Client: What is the starting design, and how does it sit on the target?

The target, a Listeria MmcQ/YjbR family DNA-binding protein: MNYEQTLQEKVALCLTLQGAKETFPFDNKMHALTIGGKIFALIHMYHGDLFVSVKCQPEKIDQLRDEYQSIIPGYHLNKKHWITLVINEKYDVEPKIEMALIQNSYQLIFDKLPKKAQYTVKFSTND

The starting 69-residue minibinder: MSESEKIVKEIIKIIKENDGDEKELKRKLEKELRKAAKMENLEEILKQVPPVSDKLDILAEVLEKIKNE

A model of the two together, with the target as the first chain:
């Protein structure tokens, strides 16, 4: 697996979402994907694995972790609200489910933005 | 205690005391993180705070605000 290419593919996938922006709040290795200044995905390498962290409804987390070995509690995040997708040779999350988890995180973050920020996100360009 | 350890302790205290008030938490974190940035200790601090606070997202959002000012 080419992890740099895979990382860029996950970033590109997130950037297809309306108003999404890529930032690097710590260094050039942790990719923060935001709408309205709020993070809906964190993407980085950790000990040779690609980590993609997304927000999730607390009531869905146990089932997701039971179904997918690649889903763990959010890495350095509130574990009631975040999950981490561990992408390596054993990655077991189907592309449709992965995209749905990313879209769900985006929607959870969007719904809690102030109305002005929601408007800005809806009518911004992804640049 | 090193200066970075003092800043980490203060940041953890701020997180603990302002749990449930994200606006106030971010305001107080911004103050401390600006101090750390001036001292070039930011990277070391950011290795120590997320593992014990589970606030990687909040820290990231505050840092991005500082960077864009």
């Amino acid at each position: 697996m080419n992890y740099e290419q895979t990382l860029q593919e996950k970033v590109a996938l997130c950037l297809t979402l309306q108003g999404a922006k890529e930032t690097f709040p710590f260094d050039n290795k942790m990719h923060a994907l935001t709408i309205g200044g709020k993070i809906f995905a964190l993407i980085h390498m950790y000990h040779g694995d690609l980590f993609v962290s997304v927000k999730c409804q607390p009531e869905k987390i146990d089932q997701l972790r039971d179904e997918y070995q690649s889903i763990i509690p959010g890495y350095h995040l509130n574990k009631k609200h975040w999950i981490t997708l561990v992408i390596n040779e054993k990655y077991d999350v189907e592309p449709k489910i992965e995209m749905a988890l990313i879209q769900n995180s985006y929607q959870l973050i969007f719904d809690k933005l102030p109305k002005k920020a929601q408007y800005t996100v809806k009518f911004s360009t992804n640049d | 205690m090193s200066e970075s350890e003092k800043i980490v302790k203060e940041i953890i205290k701020i997180i603990k005391e302002n749990d449930g008030d994200e606006k106030e938490l971010k305001r107080k974190l911004e103050k401390e993180l600006r101090k750390a940035a001036k001292m070039e200790n930011l990277e070391e601090i950011l290795k120590q705070v997320p593992p014990v606070s589970d606030k990687l997202d909040i820290l990231a959002e505050v840092l991005e605000k500082i960077k864009n000012e």

Consultant: All structures and outcomes here are computed, not measured. The binder's fourth helix provides most of the interface. Its Leu56, Leu59, Ala60 and Leu63 gather around the target's Phe26, while its Glu61 and the second helix's Glu22 form salt bridges with target Lys38. The binder loop preceding the fourth helix lies along the target loop from His76 to Lys79.

Client: With Asp57 to Met and Glu61 to Asp, does the binder hold on as well as before?

Consultant: No, predicted binding is far weaker. In the fourth helix, Asp57 rests against target Leu77 and Trp82, while Glu61 reaches Lys38 and hydrogen-bonds to the Ile39 backbone. The variant has no reliable placement, and neither substitution can be singled out.

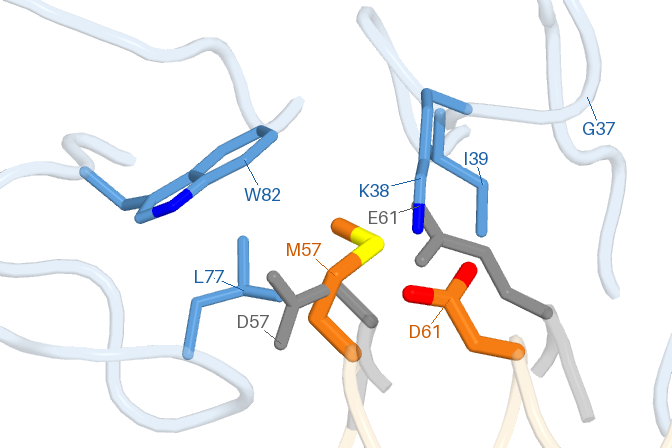
Asp57 to Met and Glu61 to Asp near target Lys38, Ile39, Leu77 and Trp82, with old side chains gray, new ones orange and target residues blue. Here and below, any dashes link polar atoms that lie close in one sampled model; the text goes by what most predictions agree on, which may be fewer bonds.

Client: What is your verdict on Glu22 to Asp with Asp54 to Tyr?

Consultant: Very unfavourable; predicted binding plunges, and the model cannot dock it confidently. Glu22 and the loop's Asp54 originally pair with target Lys38 and Lys79, respectively. Shortening one acid and removing the other may compromise both salt bridges.

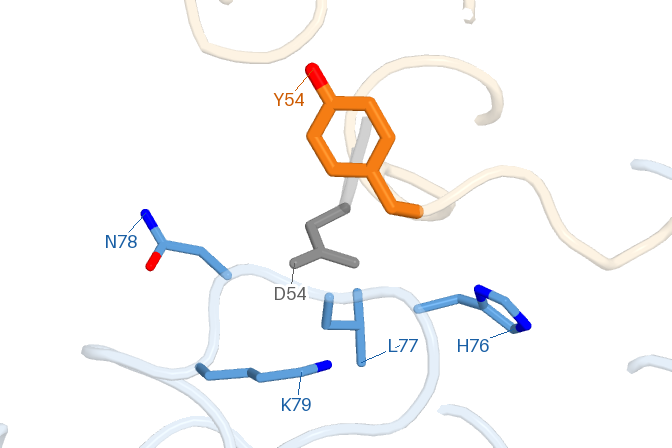
Asp54 to Tyr beside target His76, Leu77, Asn78 and Lys79.

Client: Is Leu59 to Asp with Glu64 to Ile favourable or unfavourable?

Consultant: Strongly unfavourable in the prediction, with no dependable pose. On the fourth helix, Leu59 originally touches target Phe26, and Glu64 touches Thr23. A charge against the aromatic ring is a plausible cost, though Ile64 could also contribute.

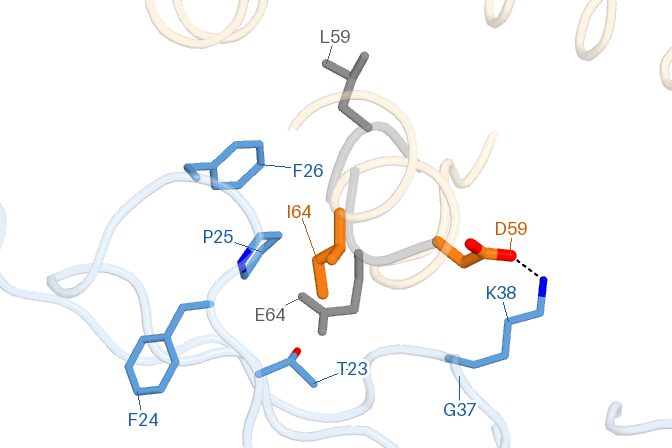
Leu59 to Asp and Glu64 to Ile near target Thr23, Pro25 and Phe26.

Client: Does Leu56 to Met with Glu64 to Leu undermine the design or build on it?

Consultant: It builds on it, improving predicted binding, and becomes the working design. Met56 keeps target Phe26, Met30 and His76, including a backbone hydrogen bond, but gives up Leu42 and Leu77. Leu64 adds target Pro25 to Thr23. Leucine may suit that nonpolar ring better than an acid, but the credit belongs to the pair.

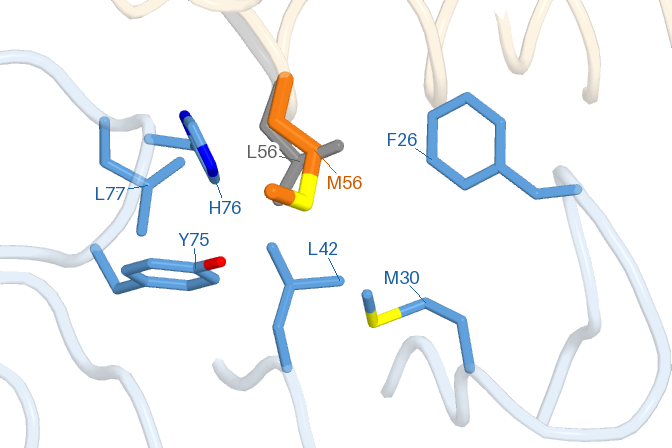
Leu56 to Met among target Phe26, Met30, Leu42, His76 and Leu77.

Client: Does Asp54 to Ser with Glu61 to Val strengthen or weaken the complex?

Consultant: It greatly weakens the modelled complex, and the binder sits differently. Ser54 has no lasting target contact, while Val61 leaves target Lys38 and Ile39 for Met30, Tyr75, His76 and Leu77. The two lost salt bridges probably help set the binder's orientation.

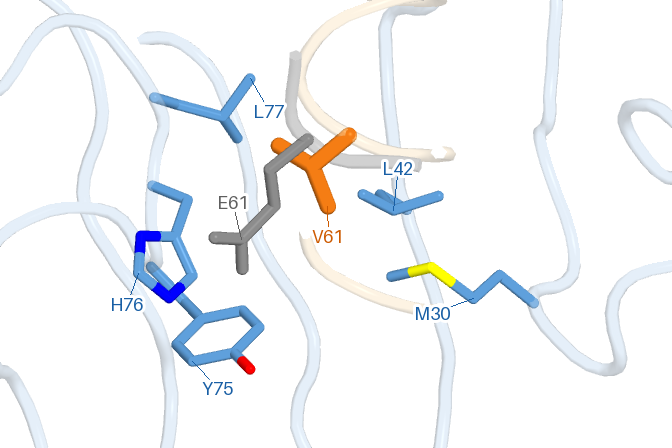
Glu61 to Val near target Met30, Tyr75, His76 and Leu77, with the old binder laid onto the new pose.

Client: Is the hold as good with Pro51 to His and Asp54 to Met?

Consultant: No, it is predicted to be much poorer. In the loop, His51 trades proline's packing on target His76 for a backbone hydrogen bond. Met54 keeps the backbone bond to target Asn78 but merely touches Lys79, having no charge to pair with it. The binder's Glu22 also loses its salt bridge.

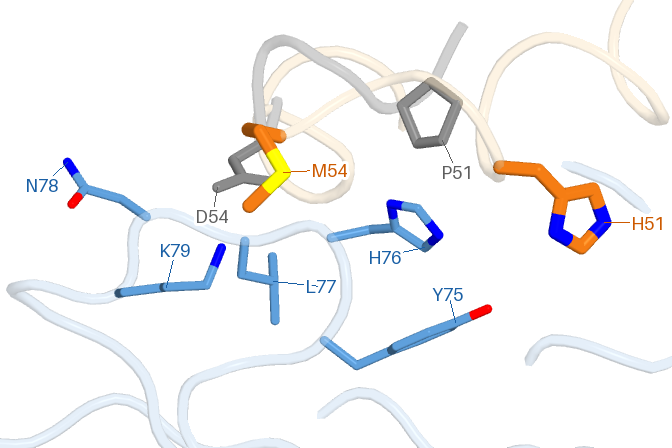
Pro51 to His and Asp54 to Met beside target His76, Asn78 and Lys79.

Client: How do you judge Asp54 to Gly with Met56 to Tyr?

Consultant: Unfavourable; predicted binding goes down. Tyr56 keeps methionine's partners, while Gly54 retains only the backbone bond to target Asn78. The lost packing and salt bridge may explain it, though tyrosine's bulk could matter too.

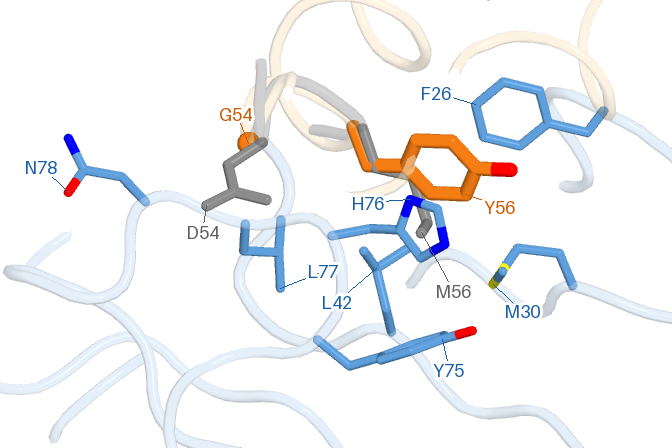
Asp54 to Gly and Met56 to Tyr near target Phe26, Met30, His76 and Asn78.

Client: Which way does Glu40 to Gly with Asn41 to Ala go?

Consultant: It is computed to be favourable, and becomes the working design. These positions, where a loop enters the third helix, have no steady target contact before or after. Elsewhere, binder Pro50 and Lys55 gain contact with target His76, and Lys67 with Pro25, while Met56 and Ala60 lose Phe26. Any benefit is presumably indirect, perhaps through an easier turn.

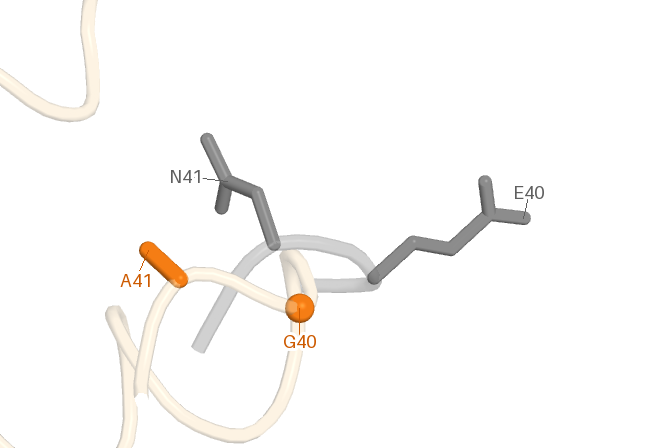
Glu40 to Gly and Asn41 to Ala, with no target residue close enough to draw.

Client: Does Asp54 to Ala alone erode or add to what the working design does well?

Consultant: It erodes predicted binding. Alanine keeps target Leu77 and the Asn78 backbone bond, but loses His76 and the Lys79 salt bridge. This single substitution suggests that the aspartate side chain itself contributes.

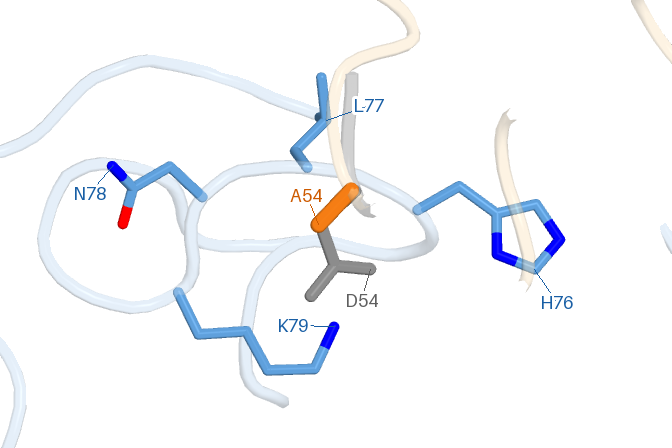
Asp54 to Ala beside target His76, Leu77, Asn78 and Lys79.

Client: Is the complex stronger or weaker with Leu64 to Phe?

Consultant: Much weaker, by prediction. Phenylalanine keeps target Thr23 but swaps Pro25 for Gly37, and binder Glu61 loses its hydrogen bond to target Ile39. The larger ring may nudge the helix out of place, despite added contacts with target Phe26.

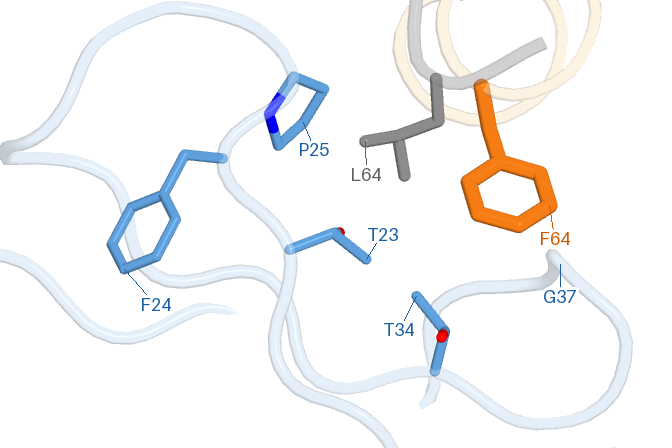
Leu64 to Phe near target Thr23, Pro25 and Gly37.

Client: Does a variant with only Glu61 to Asp hold on as well?

Consultant: No, its predicted hold is far weaker. Aspartate preserves the target Lys38 salt bridge and Ile39 hydrogen bond, but stops packing against Ile39. Binder Glu22 loses its bridge, and Pro50 and Pro51 shift their contacts. Being one carbon shorter, the acid may pull the interface askew.

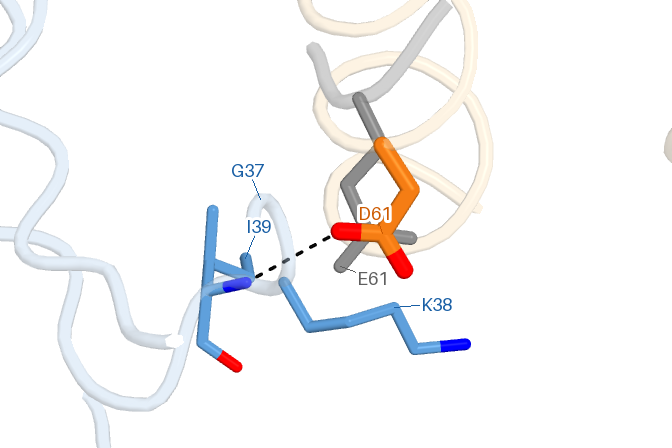
Glu61 to Asp beside target Gly37, Lys38 and Ile39.

Client: What verdict does Pro50 to Leu get?

Consultant: Favourable; predicted binding rises, and it joins the working design. At the third helix's end, proline rests on target His76, whereas leucine reaches Phe26 and makes a backbone hydrogen bond to His76. Binder Met56 and Leu59 also gain Phe26, and Ser53 bonds to His76, though Leu46, Pro51 and Asp54 each give up some packing. Leucine's longer nonpolar side chain probably helps enclose the target's ring.

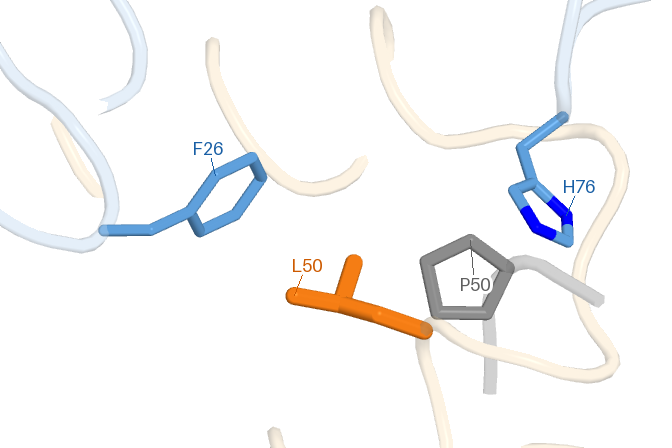
Pro50 to Leu beside target Phe26 and His76.

Client: Would you call Asp57 to Ile favourable or unfavourable?

Consultant: Unfavourable, as modelled. Isoleucine keeps target Leu77 and Trp82 and adds Ile39 and Leu42. That looks like a good hydrophobic match, so the contacts do not explain the decline.

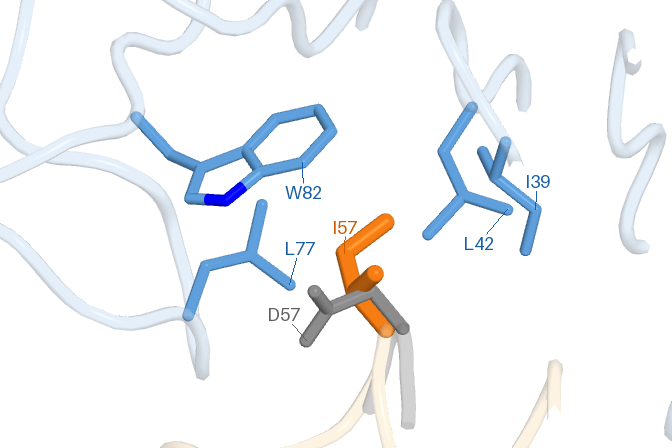
Asp57 to Ile among target Ile39, Leu42, Leu77 and Trp82.

Client: Does Glu61 to Phe undercut or advance the working design?

Consultant: It undercuts predicted binding. The ring lies against target Gly37 and Lys38, but can form neither the salt bridge nor the hydrogen bond to Ile39. Packing apparently cannot replace those polar links.

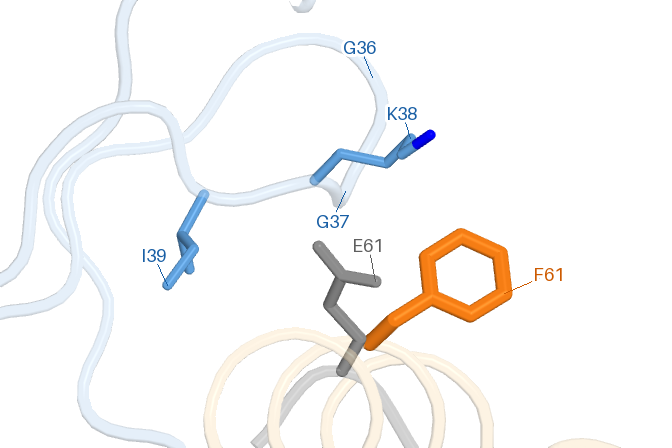
Glu61 to Phe beside target Gly37, Lys38 and Ile39.

Client: Does Leu50 to Ile with Leu59 to Ile strengthen or weaken things?

Consultant: Neither; predicted binding is about level, and both leucines stay. Ile50 touches target Phe26 and His76 without the hydrogen bond, while Ile59 only grazes Phe26. New packing by binder Leu46 and Asp54 may compensate.

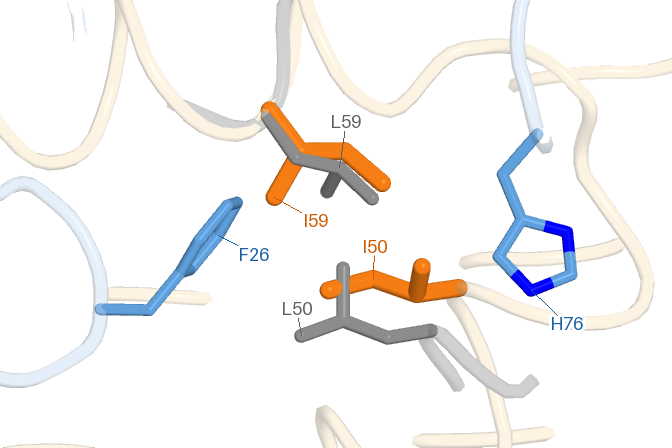
Leu50 to Ile and Leu59 to Ile near target Phe26 and His76.

Client: Does the hold stay as good with Leu59 to Arg?

Consultant: No, the predicted loss is large. Arginine still touches target Phe26, but binder Asp54 loses its backbone bond to target Asn78. A long, charged side chain probably fits this nonpolar cluster poorly.

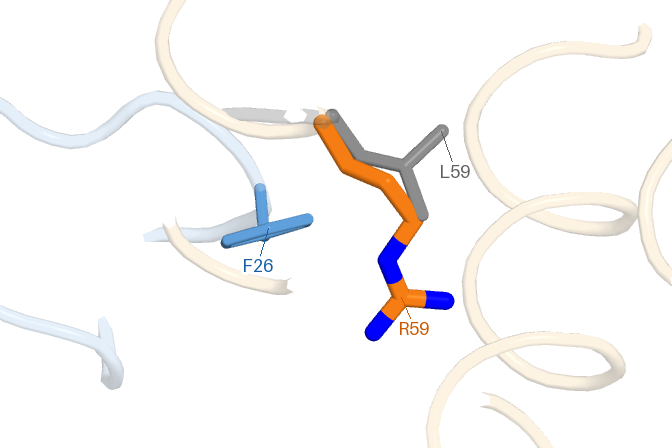
Leu59 to Arg beside target Phe26.

Client: And your verdict on Lys67 to His?

Consultant: Very unfavourable; predicted binding collapses, leaving no trustworthy pose. Near the fourth helix's end, lysine hydrogen-bonds to the target backbone at Phe24 and Pro25. Histidine is shorter and mostly uncharged, so it may fail to secure that end.

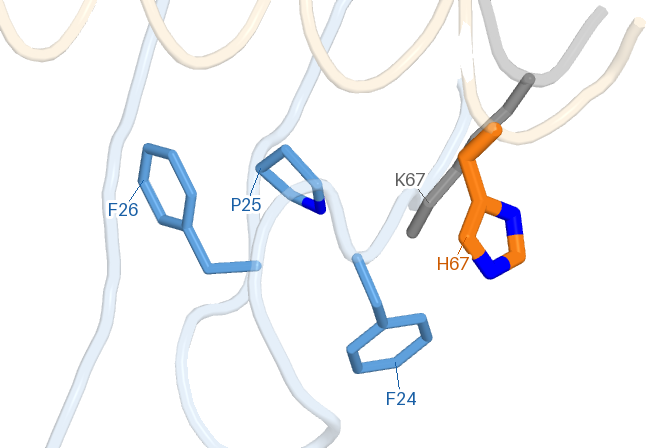
Lys67 to His near target Phe24, Pro25 and Phe26, with the variant laid onto the earlier design's pose.

Client: Is Lys55 to Ile with Leu63 to Phe favourable or not?

Consultant: Strongly unfavourable in the model. The loop's Ile55 keeps the backbone bond to target His76, and the fourth helix's Phe63 still meets target Phe26. With those preserved, the contacts offer no clear explanation.

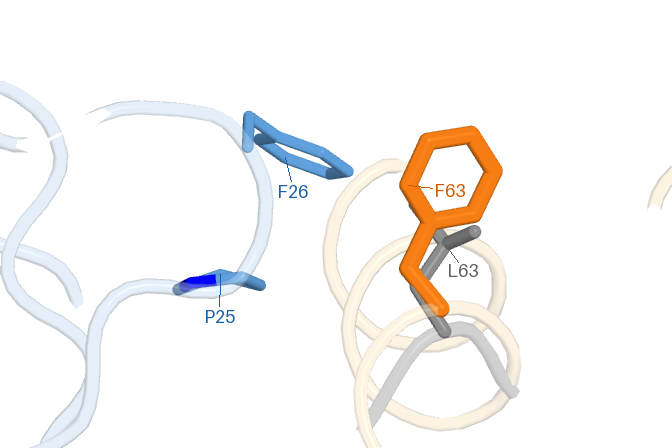
Leu63 to Phe beside target Pro25 and Phe26.

Client: Does Ser53 to Asn with Asp57 to Trp undermine the working design or build on it?

Consultant: It severely undermines predicted binding. The loop's Asn53 retains a backbone bond to target His76, and Trp57 adds Asn78 to Leu77 and Trp82. However, binder Lys55 loses its backbone bond and Glu61 its salt bridge. Tryptophan may crowd the site, though its effect is not isolated.

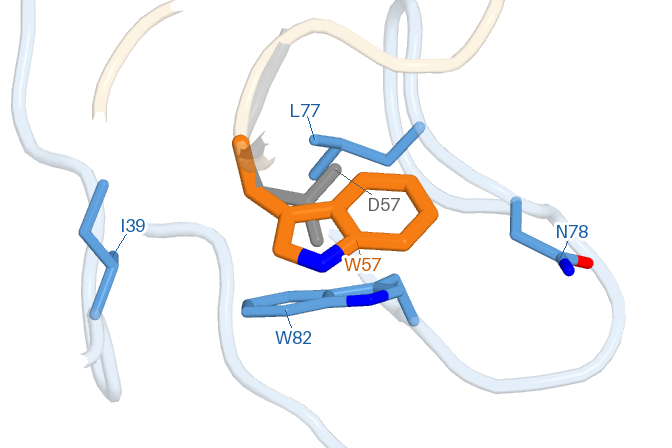
Asp57 to Trp near target Ile39, Leu77, Asn78 and Trp82.

Client: Which design comes out best, and what does this target want?

Consultant: The best carries Glu40 to Gly, Asn41 to Ala, Pro50 to Leu, Leu56 to Met and Glu64 to Leu. It has a confidently modelled interface and far better predicted binding than the start.

Its sequence: MSESEKIVKEIIKIIKENDGDEKELKRKLEKELRKAAKMGALEEILKQVLPVSDKMDILAEVLLKIKNE

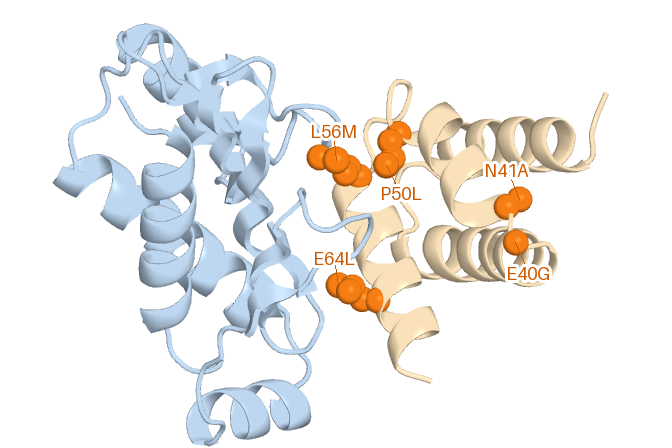
The whole final complex, with the target pale blue, the binder pale orange and side chains that differ from the start as orange spheres.

Consultant: The predictions favour a nonpolar collar around target Phe26, made of binder Leu50, Met56, Leu59, Ala60 and Leu63, with Leu64 against target Thr23 and Pro25. Around it, they favour polar residues with the right reach: binder Glu61 for target Lys38 and Ile39, and Lys67 for the target backbone at Phe24 and Pro25. The binder loop supplies backbone hydrogen bonds to target His76 and Asn78, and aspartate remains preferred at binder positions 54 and 57.

They disfavour charge at binder position 59, an aromatic ring at 64, histidine at 67, and shortening or neutralising Glu61. Extra hydrophobic contact is not enough by itself, as Ile57 shows; the predictions favour moderately sized nonpolar side chains near target Phe26 and Pro25 that leave the polar anchors in place.